# Side-chain swaps in a minibinder against a Mamiellales phosphatase-domain protein

The surface this binder covers is mostly loops, edged by helices, where exposed aromatic and aliphatic side chains lie among several arginines. It belongs to a tyrosine-specific protein phosphatase domain-containing protein from Mamiellales. All structures and binding effects here come from computation, not measurement.

Target sequence: MRDEASGYEKRAAESAAAGVEEKRPPRGGDAPAPGSWSWTLNWDHVMFDTRGRVIEEPTKEDMARARVLIGSCPRNAEDVDRLVDEAGVEAIVCLQCSLCHAAMEIDWQSVRRRAIERGVMIVQVNVRDFDRLDQAKMLPEAVRKLAAFQAMGKRTYVHCTAGINRASLTVVGYLTFVKMFDLEAALHAVRTSRPQANPYVVSWEIARARLLAHRLEDIYLYSQVDAGGNTIDDGGDWIKRDLERAEKGVIAEVFKRAIDTDLSMYGALIEGDYQQQRH

Starting binder, 67 residues: MAYKKGQKLTPRDIAILKFLLAYLKWYKKPLEKLLESGKFSDEEEKEIREMIKNIEDDMKEAREFLS

Predicted complex (target, then binder):
């Protein structure tokens, strides 16, 4: 467990130390318009603890320690500044494609440039909105980018246009594929943190199946060892084994290897050069 | 998402689904404006039309949960 404070975390801790009551802080940015939709910059902190459990009643300190945020798209340099100044964002994973940027009248290069100027790492993973198959196809890459930033200790903002679909799916994928949550626990964590989150579960199911394709031997080998690391003595009768745990373990190992490769390569590059999609 | 067939909906679930309908309706407008602009390739216009159709399908699904 690692707790490397950012400037945002220090400011939140200082506010609590000044005797301010420990009520839950308000949600980030501007409130969504509940009677009719209009776009606002808004975000939520994804609340889970170091043991991977949902934090049901987060404190200001829990919010300050949160390393994953879900939200709507920044439209311009001012929105980037708000994410840095108000939320302490250190990395951004954008799931919008170019047509999404056009629809929102976003000059994406201006957003990227401002992020780089503020020392914020930023990547775009092009995911077609409302397309369940494209989201299934792109989910592993989106999760890999998020997981890499998390391994670097970066407070990471995951967004699409509204932070409802593609961004929430990416965080569910991260919690399940990398952090080994059950799907229902991951959905609960995301939707408790951001009630409007509405990921396509079918896209998750397809992505998971593809990650496990052609890995029966890996699943078998992983299943020989229980959760405590002890070899199971069942005479090779793998039907009696906890295959769901083995599947999670195989998937997590895929991402661990991909992340280790990315981190090794990034360590050799100057900050900011790591802006392209990674396999 | 991820509401399942036959799932009991709380008042909070209903509010979230109504919010989703408003979001989907809102998002159609800028996509329709892109089509009207004439600035996109035939392939890009096909992609935009597919997004709009999928939005309409999602709206239909949400309305079915609310009915």
């Amino acid at each position: 467990m690692r707790d490397e404070a950012s400037g945002y975390e220090k400011r939140a801790a200082e506010s609590a130390a000044a005797g301010v009551e420990e009520k839950r802080p308000p949600r980030g940015g501007d409130a969504p318009a509940p009677g009719s939709w209009s776009w606002t910059l808004n975000w939520d902190h994804v609340m889970f603890d170091t043991r991977g459990r949902v934090i049901e009643e987060p404190t200001k300190e829990d919010m300050a320690r949160a390393r994953v945020l879900i939200g709507s798209c920044p439209r311009n340099a001012e929105d980037v500044d708000r994410l840095v100044d108000e939320a302490g964002v250190e990395a951004i994973v954008c799931l919008q494609c170019s047509l999404c940027h056009a629809a929102m009248e976003i000059d994406w290069q201006s957003v990227r440039r401002r992020a780089i100027e503020r020392g914020v790492m930023i990547v775009q993973v092009n995911v077609r909105d409302f397309d369940r198959l494209d989201q299934a196809k792109m989910l592993p890459e989106a999760v890999r980018k998020l997981a890499a930033f998390q391994a670097m200790g970066k407070r990471t903002y995951v967004h699409c246009t509204a932070g409802i679909n593609r961004a929430s799916l990416t965080v569910v994928g991260y919690l399940t594929f990398v952090k080994m949550f059950d799907l229902e626990a991951a959905l609960h964590a995301v939707r408790t943190s951001r009630p409007q989150a509405n990921p396509y579960v079918v896209s998750w199911e397809i992505a998971r199946a593809r990650l496990l394709a052609h890995r029966l031997e890996d699943i078998y080998l992983y299943s020989q060892v229980d959760a405590g690391g002890n070899t199971i003595d069942d005479g090779g009768d793998w039907i009696k084994r906890d295959l769901e745990r083995a599947e999670k373990g195989v998937i997590a190992e895929v991402f661990k290897r991909a992340i280790d490769t990315d981190l090794s390569m990034y360590g050799a590059l100057i900050e900011g050069d790591y802006q392209q999609q990674r396999h | 998402m991820a509401y399942k067939k036959g799932q009991k909906l709380t008042p909070r679930d209903i509010a979230i689904l109504k919010f989703l309908l408003a979001y989907l309706k809102w998002y159609k407008k800028p996509l329709e404006k892109l089509l009207e602009s004439g600035k996109f390739s035939d392939e890009e216009e096909k992609e935009i039309r597919e997004m709009i159709k999928n939005i309409e399908d999602d709206m239909k699904e949400a309305r079915e949960f609310l009915s």

The binder's first helix runs across target residues P195, W37 and I164. Its second meets the target's L99, F130 and R132. Each candidate is made from, and compared with, the parent sequence, meaning the best design so far.

## L20M

Think of L20M as a predicted downgrade to binding. In the first helix, L20 only grazes the target's I164 and N198. With the more flexible methionine, no reliable pose emerges, so there are no new contacts to interpret. Leucine stays.

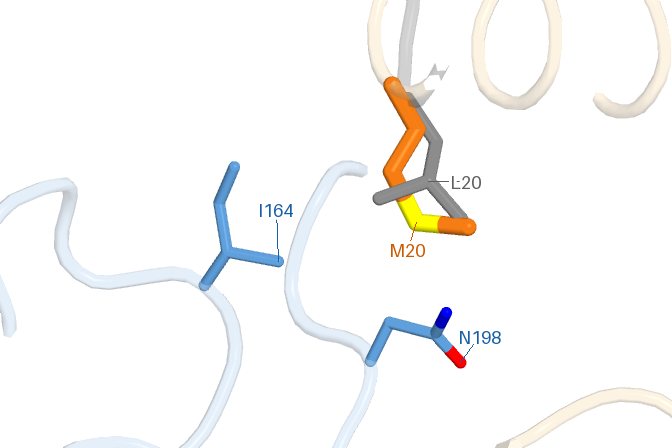
L20M beside target I164 and N198, with the old side chain gray, the new one orange and target residues blue. Each close-up shows one of several predicted models, with close polar atoms joined by dashes; only those that persist from model to model count as bonds in the text.

## L20Y

The likely effect of L20Y is that binding gets much stronger. Tyrosine settles against the target's I164, which leucine scarcely reaches, and binder Y23 gains contact with target F130. A broad, rigid ring may fill this space better than either leucine or methionine. This candidate becomes the parent sequence.

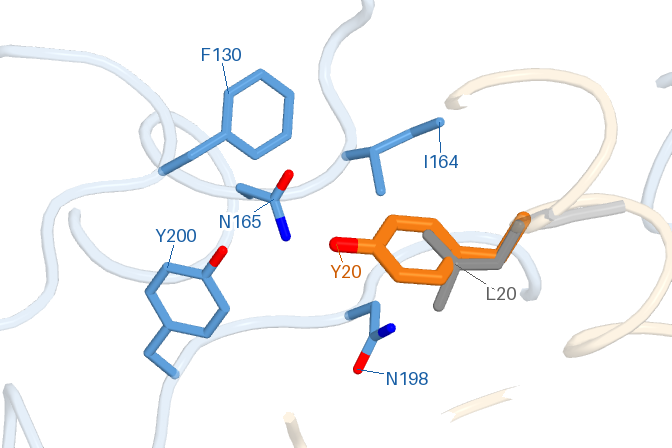
L20Y, with the old binder laid onto the new pose, near target F130, I164, N165, N198 and Y200.

## I48L

Predicted binding after I48L is on par with that of the parent sequence. Both isomers rest against the target's L99 from the second helix, suggesting that either greasy shape serves. Small contact gains and losses elsewhere bring no net benefit, and isoleucine stays.

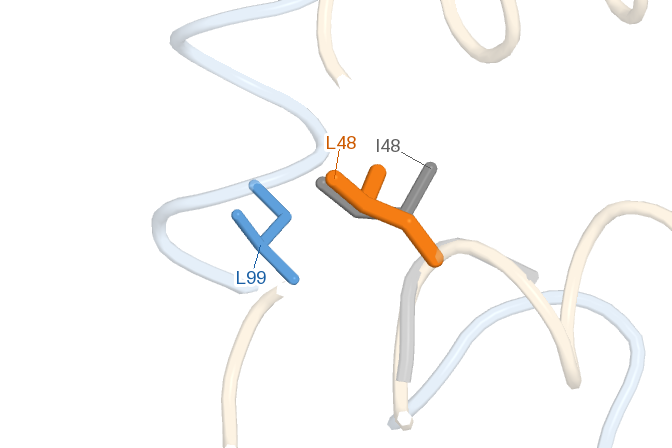
I48L beside target L99.

## M1F + D58S

Here's my read on M1F + D58S: probably a large loss in affinity. In the second helix, D58 forms a salt bridge with target R132 and a hydrogen bond with target Y200; short, uncharged serine keeps neither. At the N-terminus, F1 leans on target N198, but binder A2 loses its backbone hydrogen bonds to target N198 and P199. Either change could be responsible, and both swaps are dropped.

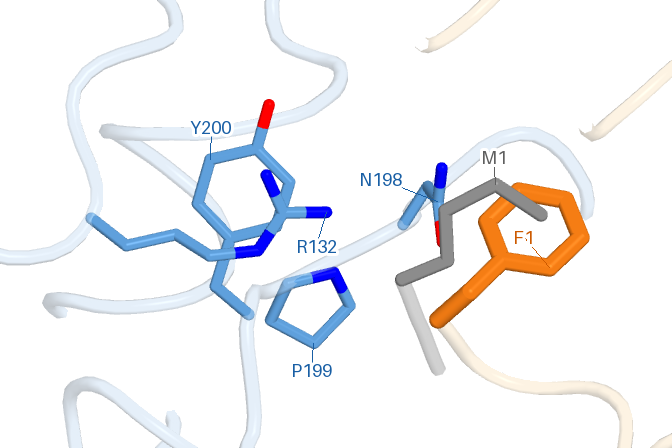
M1F near target R132, N198, P199 and Y200.

## Y3W + M51E

If Y3W + M51E is made, the binder is predicted to bind about equally well. In the N-terminal loop, tryptophan keeps Y3's packing on target R191 but loses its hydrogen bond. In the second helix, E51 reaches target F130, which methionine only brushes, but brings negative charge close to target D129. Gains and costs may cancel, and the parent sequence stands.

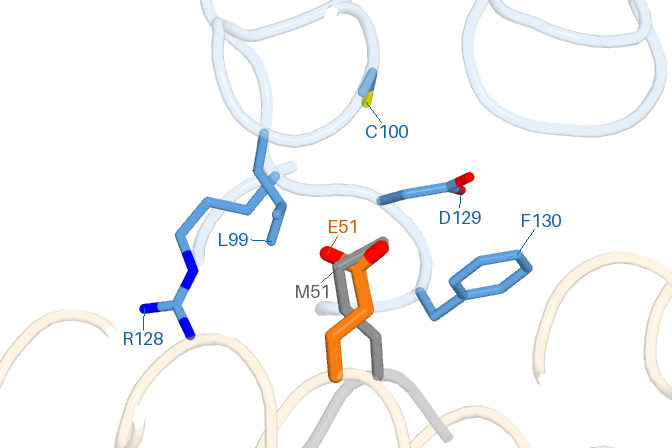
M51E among target L99, C100, R128, D129 and F130.

## L9I + I55K

Think of L9I + I55K as a major downgrade to predicted binding. Neither residue at binder loop position 9 holds a steady contact. In the second helix, I55 lies against the target's F130, whereas K55 hydrogen-bonds to the backbone of target A213 in a shifted pose. Putting charge into a hydrophobic contact is a plausible cause, though the pair is not separated. Neither swap is kept.

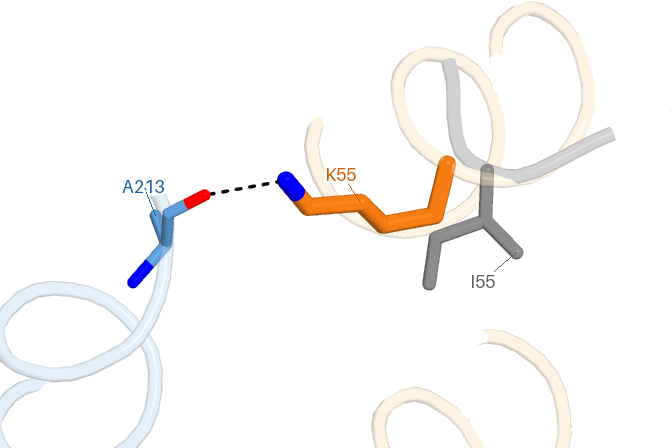
I55K and target A213, with the old binder laid onto the new pose.

## E44L + M51N

The likely effect of E44L + M51N is that binding gets weaker. Both sit in the second helix, where L44 gives up glutamate's faint touch on target L99 and N51, like methionine, only skims target D129 and F130. Binder Y27 and F40 lose contacts, but they do so with Y3W + M51E too, so the contacts leave this drop unexplained. The parent sequence is unchanged.

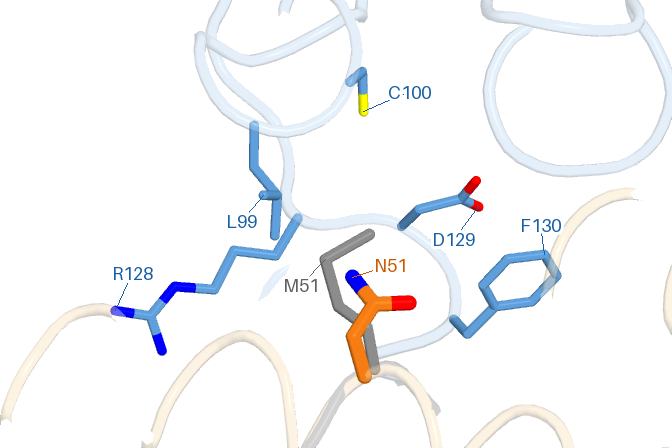
M51N among target L99, C100, R128, D129 and F130.

## A2V + P30K

Predicted binding after A2V + P30K is better than that of the parent sequence. In the N-terminal loop, valine adds packing against target L187 and R191, keeping the backbone hydrogen bond to target N198 but not the one to P199. K30 largely gives up proline's contact with target A103, although removing proline may steady the first helix. Either could supply the gain, and both are carried forward.

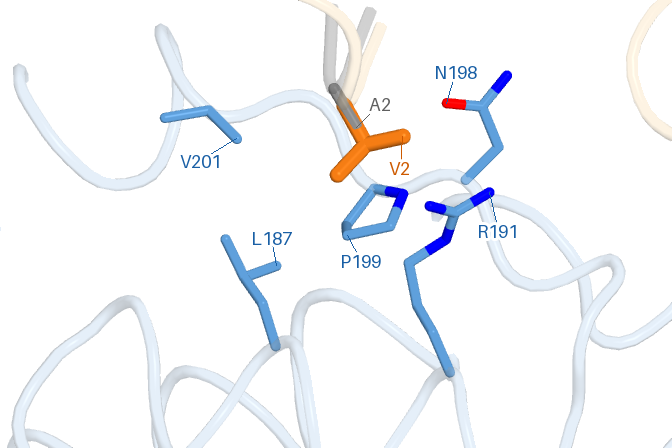
A2V among target L187, R191, N198, P199 and V201.

## F19E

Here's my read on F19E: probably a gain in affinity. From the first helix, F19 lies against target P32, W37 and Q196, while glutamate merely grazes W37. The contacts do not explain the improvement, a reminder that more packing need not mean a better design. E19 joins the parent sequence.

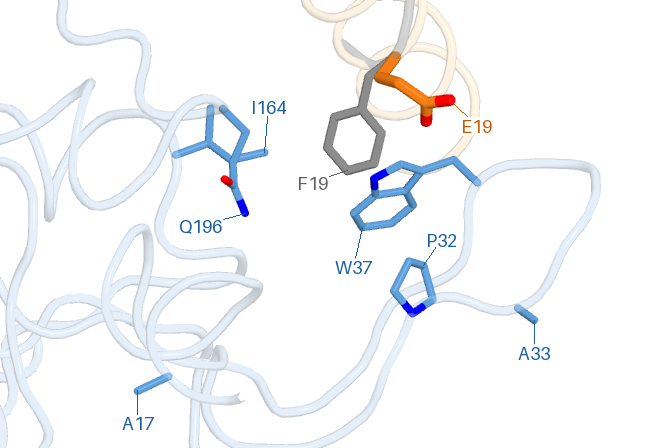
F19E near target P32, A33, W37, I164 and Q196.

## Y27F + L34M

If Y27F + L34M is made, the binder is expected to bind equally well. Both are first-helix positions. Lacking the hydroxyl, F27 loses hydrogen bonds to target D129 and T161, yet still packs on target F130 and T161 and adds A103. M34 covers target A102 and A103 as leucine does. The ring may matter more than the hydroxyl, but neither swap is adopted.

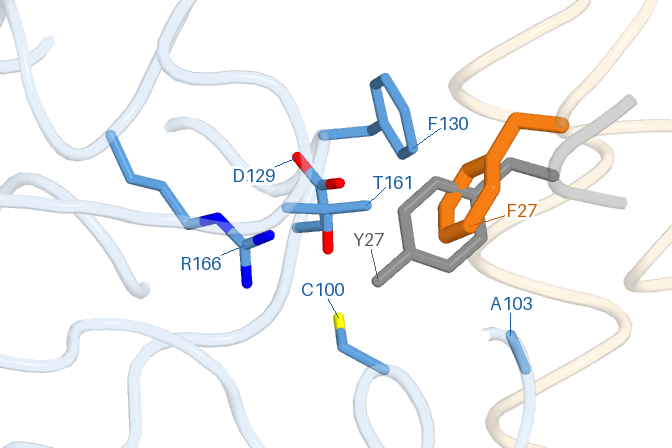
Y27F near target C100, A103, D129, F130, T161 and R166.

## Y3H + M51I

Think of Y3H + M51I as a steep predicted downgrade. Histidine still contacts target R191 but lacks tyrosine's hydrogen bond. I51 presses on target F130 and D131, and the binder adopts a different pose. Y3W + M51E loses the same hydrogen bond without harm, so that loss alone seems an insufficient explanation. Both swaps are discarded.

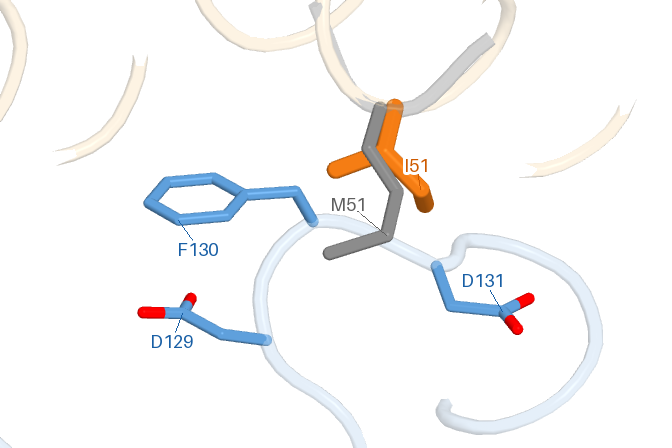
M51I near target D129, F130 and D131, with the old binder laid onto the new pose.

## E61D

The likely effect of E61D is that binding gets neither stronger nor weaker. Late in the second helix, E61 forms a salt bridge with target R132, which the shorter aspartate hardly reaches. That bridge appears dispensable, perhaps because binder D58 also pairs with this arginine. Glutamate stays.

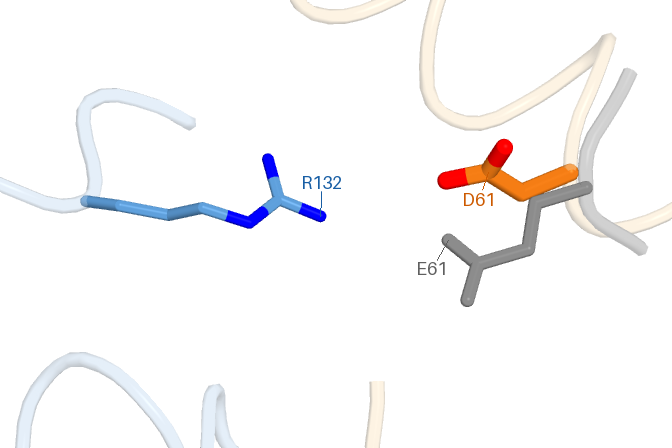
E61D beside target R132.

## Y27W

Modelled binding after Y27W matches that of the parent sequence. Tryptophan keeps the hydrogen bond to target D129, loses the one to T161, and spreads onto target C100 and A103 while still covering F130 and T161. As with phenylalanine, an aromatic ring seems sufficient. Tyrosine remains.

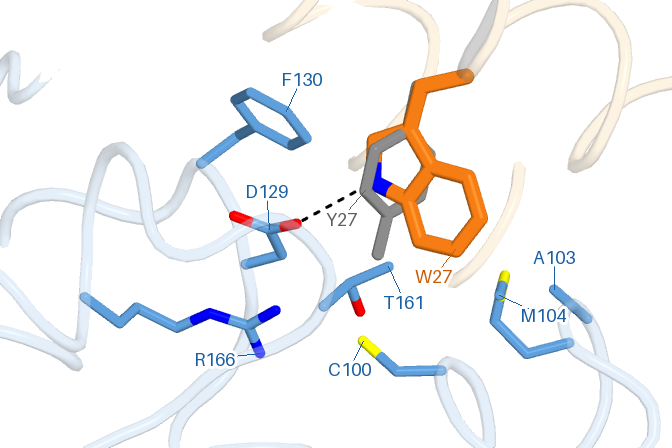
Y27W among target C100, A103, M104, D129, F130, T161 and R166.

## E44D

Here's my read on E44D: probably no real difference in affinity. Aspartate sits closer against target L99 than glutamate does, but an acid has little to offer a leucine. The swap is not kept.

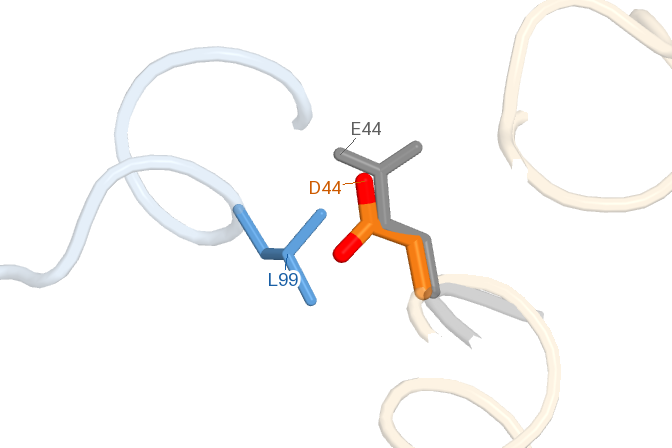
E44D beside target L99.

## D13E

If D13E is made, predicted binding stays about the same. Early in the first helix, D13 only brushes target R191, and the longer glutamate finds no steady partner. The salt bridge from binder K4 to target E184 also goes, at no evident cost. Aspartate stays.

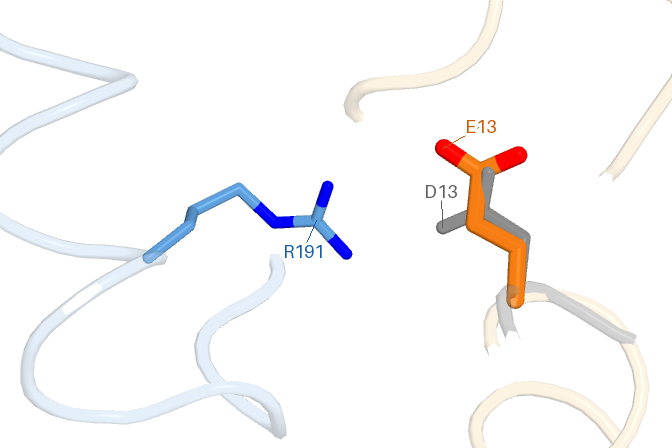
D13E near target R191.

## I16T

Think of I16T as a neutral swap for predicted binding. In the first helix, I16 rests on target P195; the smaller, polar threonine barely reaches it, and binder R12 lets go of it too. This patch seems forgiving, and isoleucine is retained.

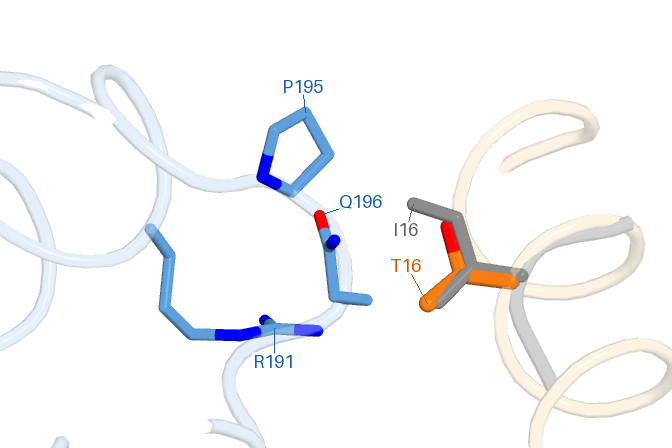
I16T near target R191, P195 and Q196.

## What this target wants from a binder

The best design carries A2V + F19E + L20Y + P30K. It has a confidently modelled interface and is predicted to bind far better than the start.

Final binder: MVYKKGQKLTPRDIAILKEYLAYLKWYKKKLEKLLESGKFSDEEEKEIREMIKNIEDDMKEAREFLS

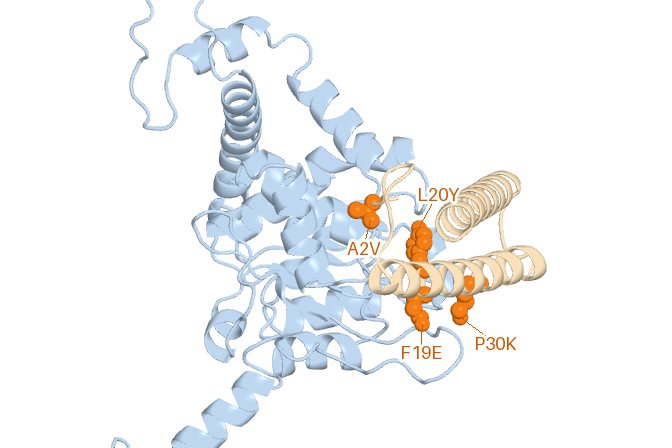
The final complex, with the target pale blue, the binder pale orange and side chains that differ from the start as orange spheres.

The predictions favor an aromatic face on the binder's first helix. Tyrosine at position 20 is the clearest gain, packing on target I164 and, in the final model, hydrogen-bonding to target N165. Binder Y23 and W26 cover target W37, though neither is varied, and position 27 accepts any of the aromatics tried. At position 19, glutamate is preferred to phenylalanine.

On the second helix, they favor keeping hydrophobic side chains at binder positions 48 and 55, against target L99 and F130, and aspartate at 58, against target R132 and Y200. Near the N-terminus, V2 fits against target L187 and R191, with its benefit shown only alongside K30. Binder positions 13, 16, 44 and 61 tolerate modest swaps.

The predictions argue against methionine at binder position 20. They also suggest caution with lysine at 55, serine at 58, and asparagine or isoleucine at 51, although each is seen only alongside another swap.